# Substitutions in a minibinder against a bacterial NYN domain-containing protein

Target, a bacterial NYN domain-containing protein: MSQYSAQLAGFFMYQKENNYAFIDSQNVNLAIRDQGWVLDWVKFRVYLKEKYKVTKAYLFVGYVEGNVNLYRALQEYGYILIFKPTMDLPDGRVKGNVDAELVLQAMIEYPNYQKAVIITWDGDFYCLVDYLKSQNKLLKLIIPNRYKYSSLLRKFALDIAFLNNLKDKLEYQKRGITAGRNPLDSLSS

Starting binder: MLKLTLKNLKEIAKELKKGEVKPYKMKYKGLEFTVYAFKTKKGDVKFALASGDIAIKAYLYKDGSKRIIPARKNEKSHKVVKSLN

Here is the predicted structure of the unmutated complex.
């Protein structure tokens, strides 16, 4: 390989791998809690960066008054928070489908990422996952619990990774702290 | 190329199948928008509209109501939102 060939290879490597993650926070927290452990969101952010070269990690949360410190911490960990829109309709229901905000953001950012990592177990995301796969823009479908996910998503078996095998790597390790709750547990409520 | 208007978004919403995500190209004052339309299983239709640094979310509900909001906080996105409302 000539010096010019090595220089070009280095140039292309530095410009590569710009993937985004789109994460249903409640979905993940509930699925991990059902397995008997608590996800460390700092470790998970690092895992996404190192394993999947994720440069932006969008985290979809319900807004709960009084959780400002939690939201600041998640942003400091490296997540971009997308809060569920709330606007009352004349019939008293809240405008916006919370489950669809992930789909909308993934499509808004579509020109900006090479591939997407989608973290959910909900079959409502089947159409997004199918579309991204058809466009060669699906990197991975991460399912938080192998025993609890929509059968619709089984179509993507070759693209699936489960979090069950990663407890030792991703578990929150604050044993013995009985007075303090893990502030990230409130994401599931 | 269709013009980015509320009327044309409503026409797309009528033609979209439930559960379908479909891309469109639409024009707004010389700008080309990439438009991704998603119809939920309940029949609501949601749009992601993007051109450069402009990003907009549009919601057309089954009951005929709408919500159009900027997806990025910048003046250009707000102007497009105003023109669609």
């Amino acid at each position: 390989m000539s010096q010019y060939s090595a220089q070009l290879a280095g140039f292309f490597m530095y410009q590569k791998e710009n993937n985004y993650a789109f994460i249903d926070s409640q979905n993940v927290n509930l699925a991990i809690r059902d397995q008997g452990w608590v996800l460390d969101w700092v470790k998970f952010r690092v895992y996404l960066k190192e394993k999947y070269k994720v440069t932006k990690a969008y985290l979809f949360v319900g807004y709960v008054e009084g959780n400002v410190n939690l939201y600041r911490a998640l942003q400091e960990y490296g997540y971009i928070l997308i809060f569920k829109p709330t606007m009352d309709l004349p019939d008293g229901r809240v405008k916006g489908n919370v489950d669809a905000e992930l789909v909308l953001q993934a499509m808004i950012e579509y020109p900006n990422y090479q591939k997407a990592v989608i973290i959910t177990w909900d079959g409502d995301f089947y159409c997004l996952v199918d579309y991204l796969k058809s466009q060669n823009k699906l990197l991975k479908l991460i399912i938080p619990n192998r025993y609890k996910y929509s059968s619709l998503l089984r179509k993507f078996a070759l693209d699936i990774a489960f979090l069950n095998n990663l407890k030792d790597k991703l578990e929150y390790q604050k044993r013995g702290i009985t007075a303090g709750r893990n502030p990230l547990d409130s994401l599931s409520s | 190329m269709l013009k980015l208007t509320l009327k044309n978004l409503k026409e797309i919403a009528k033609e979209l199948k439930k559960g379908e995500v479909k891309p469109y190209k639409m024009k707004y004052k010389g700008l080309e928008f990439t438009v991704y339309a998603f119809k939920t299983k309940k029949g609501d239709v949601k749009f992601a509209l993007a051109s450069g640094d402009i990003a907009i979310k549009a919601y057309l509900y089954k009951d005929g109501s709408k919500r159009i909001i900027p997806a990025r906080k910048n003046e250009k996105s707000h102007k497009v939102v105003k023109s669609l409302n």

All structures and changes in binding described here are computational predictions, and none has been checked by experiment.

## 1. Binder positions 55 and 71

In the variant with arginine in place of Ala55 and threonine in place of Ala71, predicted recognition of the target is poorer than in the parent, here the starting binder. Both alanines graze target Ile108, whereas the variant cannot be placed reliably. Larger, more polar side chains may fit badly beside this hydrophobic residue. The parent is retained.

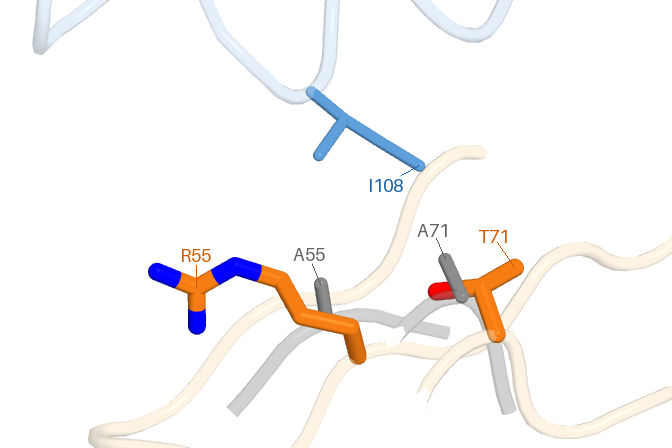
Arginine in place of Ala55 and threonine in place of Ala71 near target Ile108, with old side chains gray, new ones orange and target residues blue. These views use one predicted model apiece and draw its polar contacts as dashes; the text goes by what most predictions agree on, which may be fewer bonds.

## 2. Binder positions 61 and 63

Introducing glutamate in place of both Tyr61 and Asp63 gives a predicted decline in binding. In the parent, Tyr61 has no persistent contact, and loop residue Asp63 forms a salt bridge with target Arg93 close to target Asp91. The variant's binding mode is uncertain. Added negative charge near Asp91 is one possible cause, and neither substitution is kept.

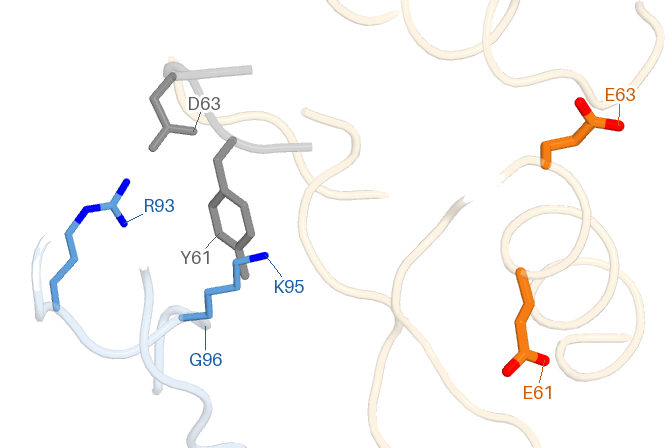
Glutamates in place of Tyr61 and Asp63, overlaid on the parent's pose, with target Arg93, Lys95 and Gly96.

## 3. Binder positions 23 and 48

Swapping in tryptophan for Pro23 and leucine for Ala48 is expected to leave a weaker binder, so the parent stands. Pro23, in strand 1, rests on target Tyr131, and Ala48, in strand 3, meets target Met107 and Ile108. No dependable complex emerges for the variant. Either enlargement could crowd surfaces that already touch.

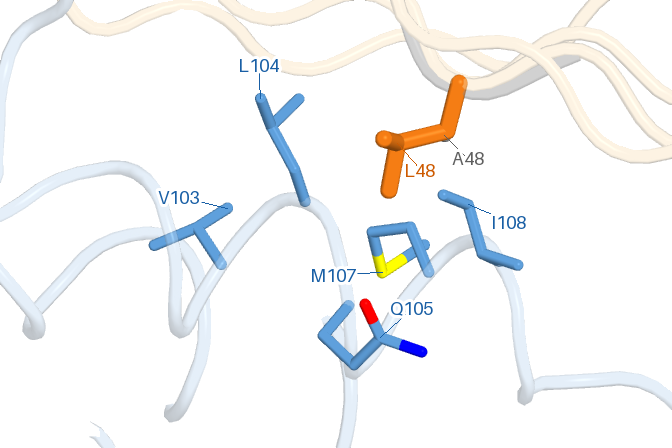
Leucine in place of Ala48, overlaid on the parent's pose, with target Leu104, Met107 and Ile108.

## 4. Binder positions 65 and 67

For the variant with aspartate in place of Ser65 and lysine in place of Arg67, computed binding shows a loss relative to the parent. In the parent's strand 5, Ser65 brushes target Leu89 and Arg67 lies against target Met87. The new contacts are unresolved, though a carboxylate may be unwelcome near the leucine. The pair is discarded.

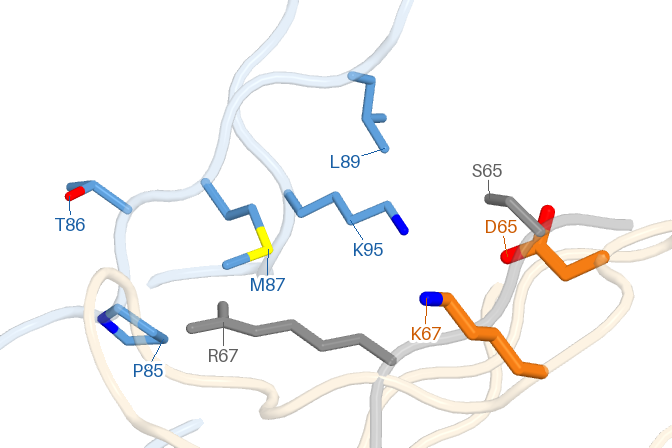
Aspartate in place of Ser65 and lysine in place of Arg67, overlaid on the parent's pose, with target Pro85, Met87 and Leu89.

## 5. Binder position 41

In the variant with asparagine in place of Lys41, predicted recognition is about equal to that of the parent, which is retained. The loop lysine only skims target Leu152. Asparagine makes no lasting contact, and the binder shifts on the target. The lysine appears to contribute little in this background.

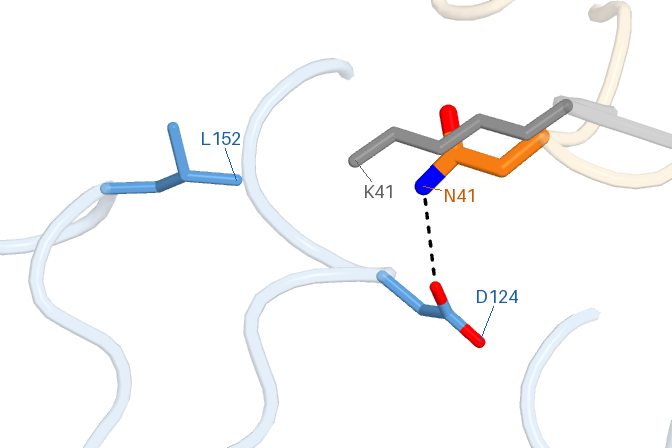
Asparagine in place of Lys41, with target Asp124 and Leu152.

## 6. Binder position 65

Introducing valine in place of Ser65 gives a predicted improvement in binding, and this variant becomes the parent. Serine lightly touches target Leu89, while valine has no consistent partner, so the contacts do not explain the gain. The preference of β-branched residues for sheets may help stabilize strand 5.

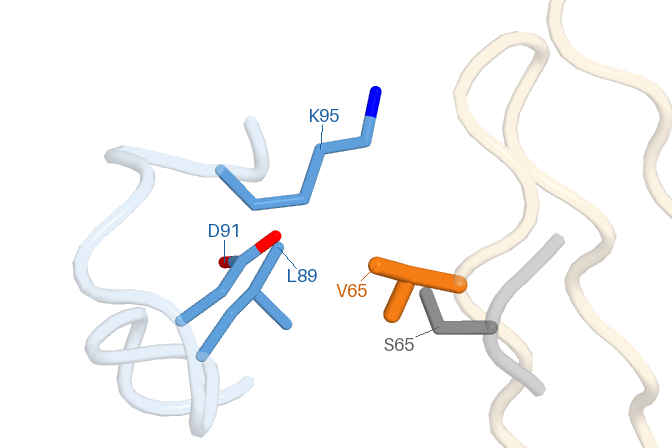
Valine in place of Ser65, with target Leu89, Asp91 and Lys95.

## 7. Binder position 48

Swapping in isoleucine for Ala48 is predicted to leave a much weaker binder. The parent's methyl group nestles against Leu104, Met107 and Ile108 on a target helix, and the variant has no well-defined placement. This single substitution suggests that the sheet approaches the helix too closely to admit a bulkier group, even a hydrophobic one. Alanine stays.

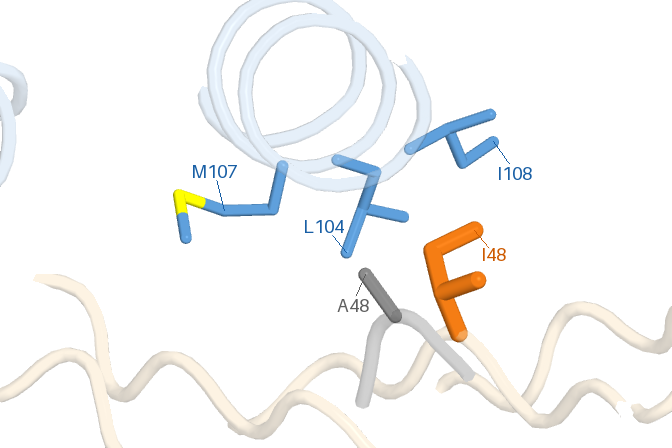
Isoleucine in place of Ala48, with target Leu104, Met107 and Ile108.

## 8. Binder positions 59 and 61

With phenylalanine in place of Tyr59 and isoleucine in place of Tyr61, the computed result is a large loss of binding relative to the parent. In strand 4, Tyr59 hydrogen-bonds to target Glu101 and leans on target Leu104, while Tyr61 now meets target Lys95. The variant cannot be positioned with confidence. Phenylalanine lacks the hydroxyl needed for that hydrogen bond, but the change at position 61 may also contribute. Both tyrosines remain.

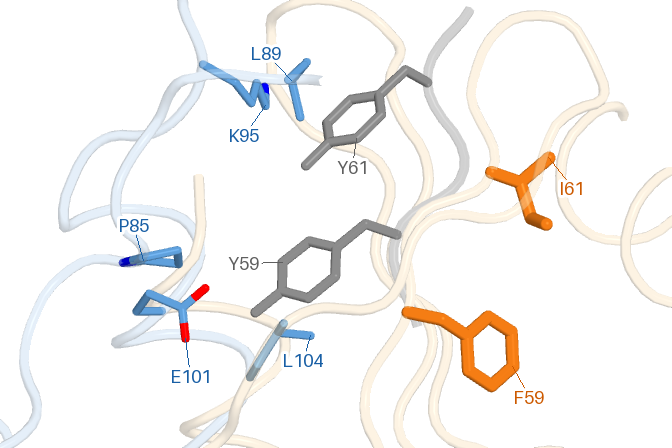
Phenylalanine in place of Tyr59 and isoleucine in place of Tyr61, overlaid on the parent's pose, with target Lys95, Glu101 and Leu104.

## 9. Binder positions 59 and 63

In the variant with leucine in place of Tyr59 and glutamate in place of Asp63, predicted recognition is far poorer than in the parent, which is kept. The new contacts are undetermined. Asp63 has no regular partner in this parent, so losing the tyrosine's hold on target Glu101 and Leu104 seems the likelier cause, although neither substitution is tested alone.

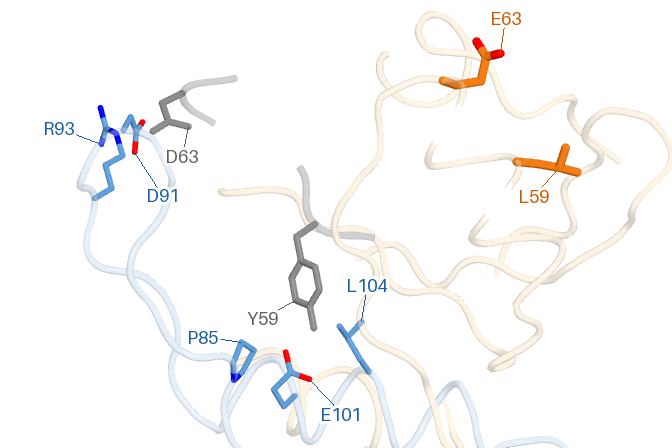
Leucine in place of Tyr59 and glutamate in place of Asp63, overlaid on the parent's pose, with target Asp91, Arg93, Glu101 and Leu104.

## 10. Binder positions 47 and 67

Introducing lysine in place of Phe47 and valine in place of Arg67 brings a steep decline in predicted binding. Phe47, in strand 3, just reaches target Leu104, and Arg67 now rests on target Pro85. The variant yields no reliable complex and is set aside. Lysine might disturb the binder's own packing, or valine might be too short to reach the target loop.

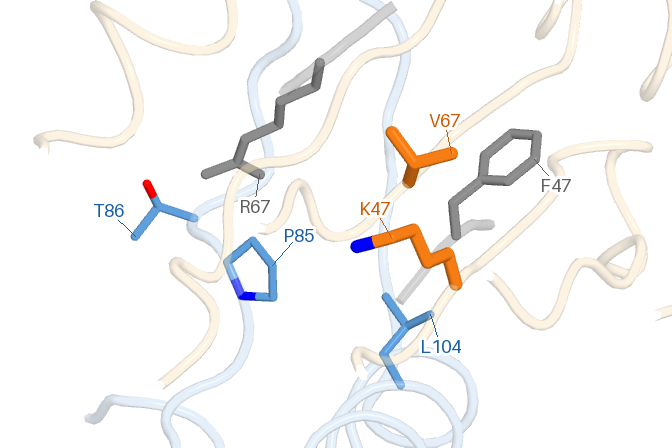
Lysine in place of Phe47 and valine in place of Arg67, overlaid on the parent's pose, with target Pro85, Thr86 and Leu104.

## 11. Binder positions 46 and 50

Swapping in alanine for Lys46 and isoleucine for Ala50 is expected to make a much stronger binder, and both strand 3 substitutions are carried forward. Lys46 contacts target Ala100 and Leu104, of which alanine keeps Leu104. Ile50 reaches target Ile108, where Ala50 had no stable contact.

Elsewhere, binder Phe38 gains target Ala100 but loses Cys127, and binder Lys41 settles against target Asp124. Binder Tyr36 and Ala48 lose target Tyr110 and Met107, respectively. Removing a charge from a nonpolar surface and filling a hydrophobic gap are both plausible benefits, but they cannot be separated here.

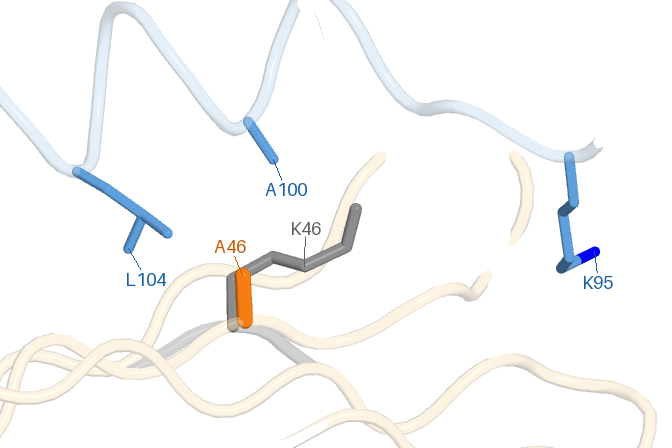
Alanine in place of Lys46, with target Lys95, Ala100 and Leu104.

## 12. Binder positions 41 and 55

For the variant with asparagine in place of Lys41 and serine in place of Ala55, computed binding shows a large gain, making it the new parent. Position 41 gives up a salt bridge with target Asp124 for glancing contacts with target Gly123, Asp124, Tyr126 and Leu152. Ser55, in strand 4, sits more fully against target Ile108 than alanine did.

Binder Tyr36 and Ala48 regain target Tyr110 and Met107, and binder Phe38 adds target Leu104. Binder Arg67 loses a hydrogen bond to the backbone of target Thr86. The sheet may thus seat better on the helix. Asparagine alone was neutral in variant 5, which hints at a role for serine, but that comparison used a different parent.

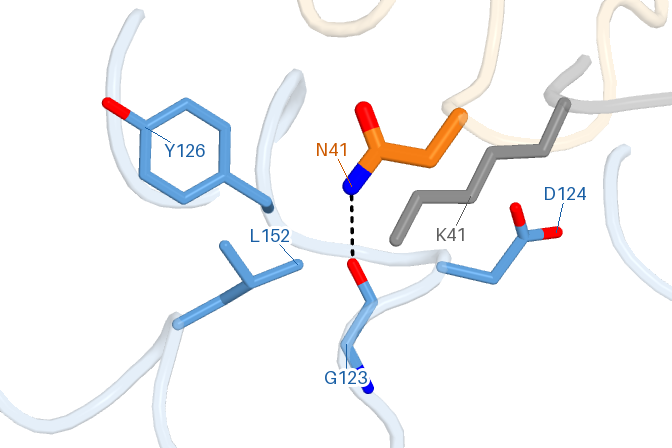
Asparagine in place of Lys41, with target Gly123, Asp124, Tyr126 and Leu152.

## 13. Binder positions 39 and 57

In the variant with methionine in place of Lys39 and tyrosine in place of Lys57, modelled recognition is far poorer than in the parent. Lys39, in strand 2, merely grazes target Cys127. Lys57, in strand 4, forms a salt bridge with target Glu101, hydrogen-bonds to target Gln105 and lies across target Leu104 and Ile108. The variant's placement is uncertain. Loss of the salt bridge is a likely contributor, though it is not isolated, and both lysines stay.

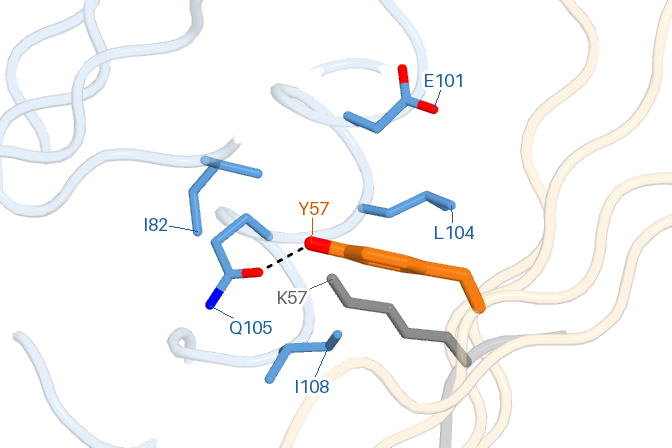
Tyrosine in place of Lys57, with target Glu101, Leu104, Gln105 and Ile108.

## 14. Binder position 47

Introducing alanine in place of Phe47 gives essentially no shift in predicted binding, and the parent is unchanged. Both residues make only marginal contact with target Leu104. The ring therefore seems dispensable for binding, suggesting that the loss in variant 10 arises from the introduced lysine, the substitution of Arg67, or both.

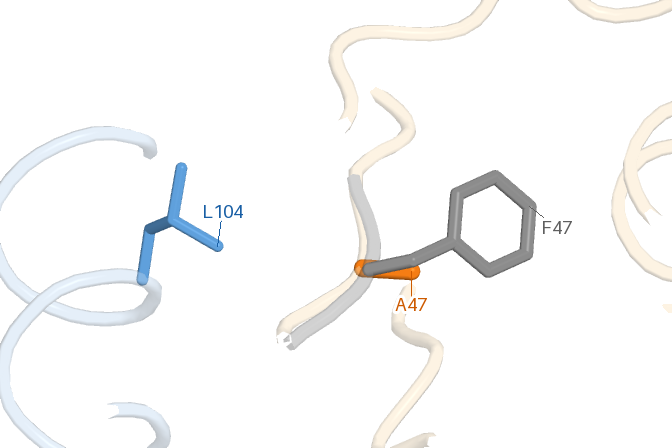
Alanine in place of Phe47, with target Leu104.

## 15. Binder position 50

Swapping in tryptophan for Ile50 is predicted to leave a much weaker binder. Isoleucine touches target Ile108 and Pro111, whereas tryptophan keeps only Pro111. Binder Tyr36 loses target Tyr110 and binder Phe38 loses target Leu104, although binder Arg67 gains target Met87. The large indole probably displaces the sheet from the helix. Isoleucine is retained.

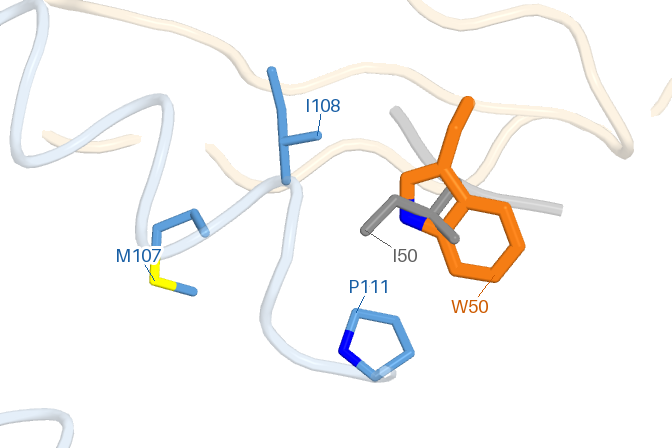
Tryptophan in place of Ile50, with target Met107, Ile108 and Pro111.

## 16. Binder positions 38 and 42

With glycine in place of Phe38 and glutamine in place of Lys42, the computed result is a large loss of binding, and the parent stands. Phe38, in strand 2, fits among target Ala100, Val103, Leu104 and Cys127. Loop residue Lys42 forms a salt bridge with target Asp99 and lies against target Asp124, making a backbone hydrogen bond. The variant adopts no clear binding mode, plausibly because it lacks both a hydrophobic anchor and a charge pair.

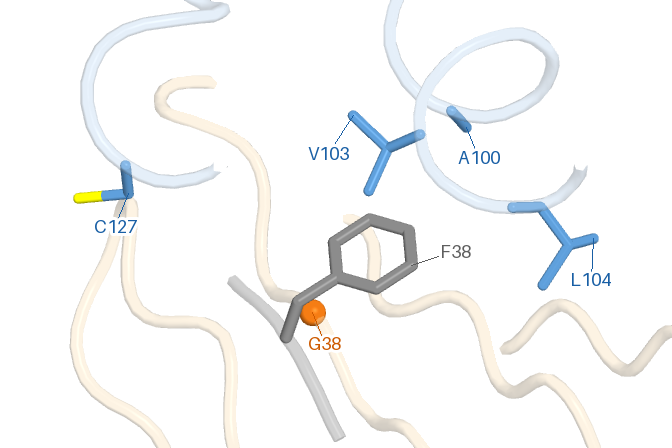
Glycine in place of Phe38, with target Ala100, Val103, Leu104 and Cys127.

## 17. Binder position 44

In the variant with leucine in place of Asp44, predicted recognition is poorer than in the parent. The aspartate, in strand 3, rests against target Asn97 despite the like charge of nearby target Asp124. Leucine only brushes target Asn97 and Ala100, while binder Arg67 picks up target Pro85. A close fit to the polar asparagine apparently matters more than relief of the repulsion, and aspartate is kept.

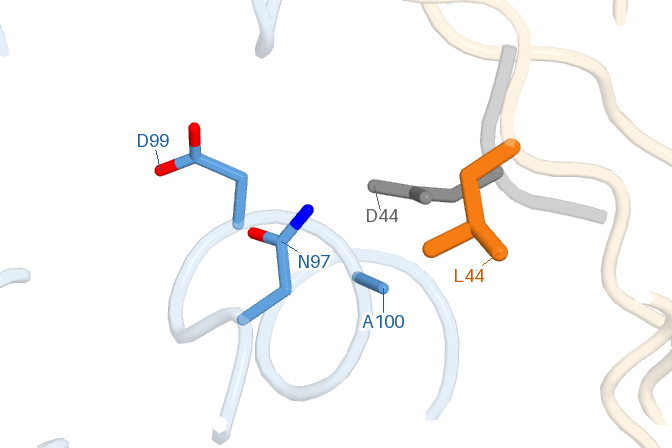
Leucine in place of Asp44, with target Asn97, Asp99 and Ala100.

## 18. Binder positions 38 and 48

Introducing tryptophan in place of Phe38 and lysine in place of Ala48 produces a sharp decline in predicted binding, and neither is adopted. In the parent, Phe38 occupies the patch around target Val103 and Cys127, and Ala48 abuts target Met107 and Ile108. The variant's contacts cannot be assigned. Tryptophan may overfill its site, and lysine brings bulk and charge to a position where isoleucine alone was already costly.

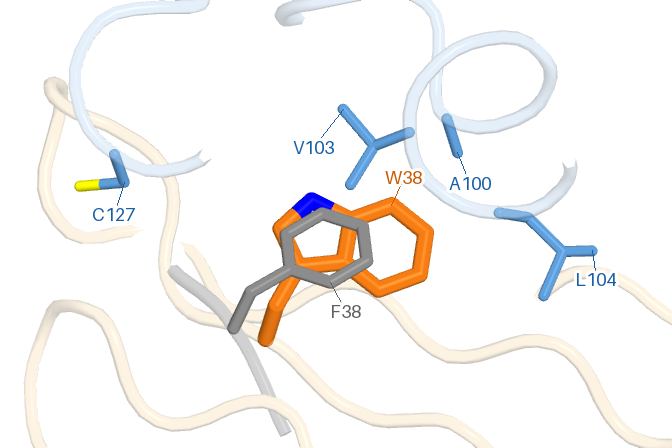
Tryptophan in place of Phe38, with target Ala100, Val103, Leu104 and Cys127.

## The final design and what the predictions favor

The best design is variant 12, which carries Asn41, Ala46, Ile50, Ser55 and Val65. It is predicted to bind far better than the starting binder, and its interface is modelled with confidence.

Final binder: MLKLTLKNLKEIAKELKKGEVKPYKMKYKGLEFTVYAFKTNKGDVAFALISGDISIKAYLYKDGVKRIIPARKNEKSHKVVKSLN

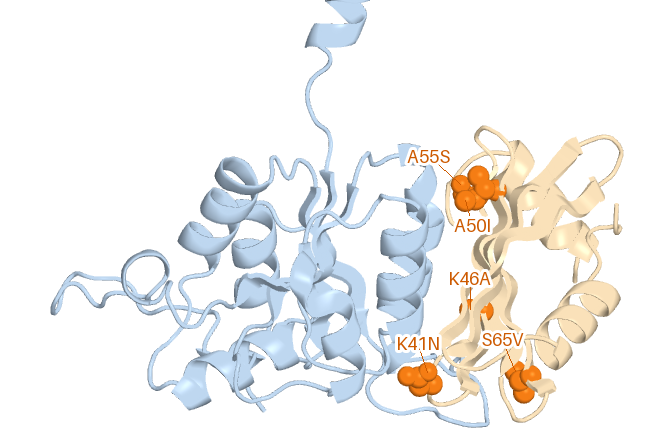
The final complex, with the target pale blue, the binder pale orange and side chains that differ from the start as orange spheres.

The predictions favor a sheet fitted closely to the hydrophobic helical face formed by target Ala100, Val103, Leu104, Met107 and Ile108. On the binder, this means phenylalanine at 38, alanine at 48 and a medium-sized aliphatic residue, isoleucine, at 50. Small residues at 46 and 55 also appear favorable, although each arrives in a paired substitution. Binder Val21, Pro23 and Tyr36 extend the packing to target Tyr131, but none is tested individually.

Around this core, the models favor complementary polar groups. Binder Lys57 and Tyr59 engage target Glu101 while covering target Leu104, binder Lys42 pairs with target Asp99, and binder Asp44 and Tyr61 meet the target loop at Asn97. Of these, only Asp44 is supported by a single substitution.

The predictions argue most clearly against added bulk at binder position 48 and tryptophan at 50, and also against leucine at 44. Paired substitutions further caution against replacing binder Phe38, Lys57 or Tyr59. Added hydrophobic volume appears to help only where there is a gap to fill.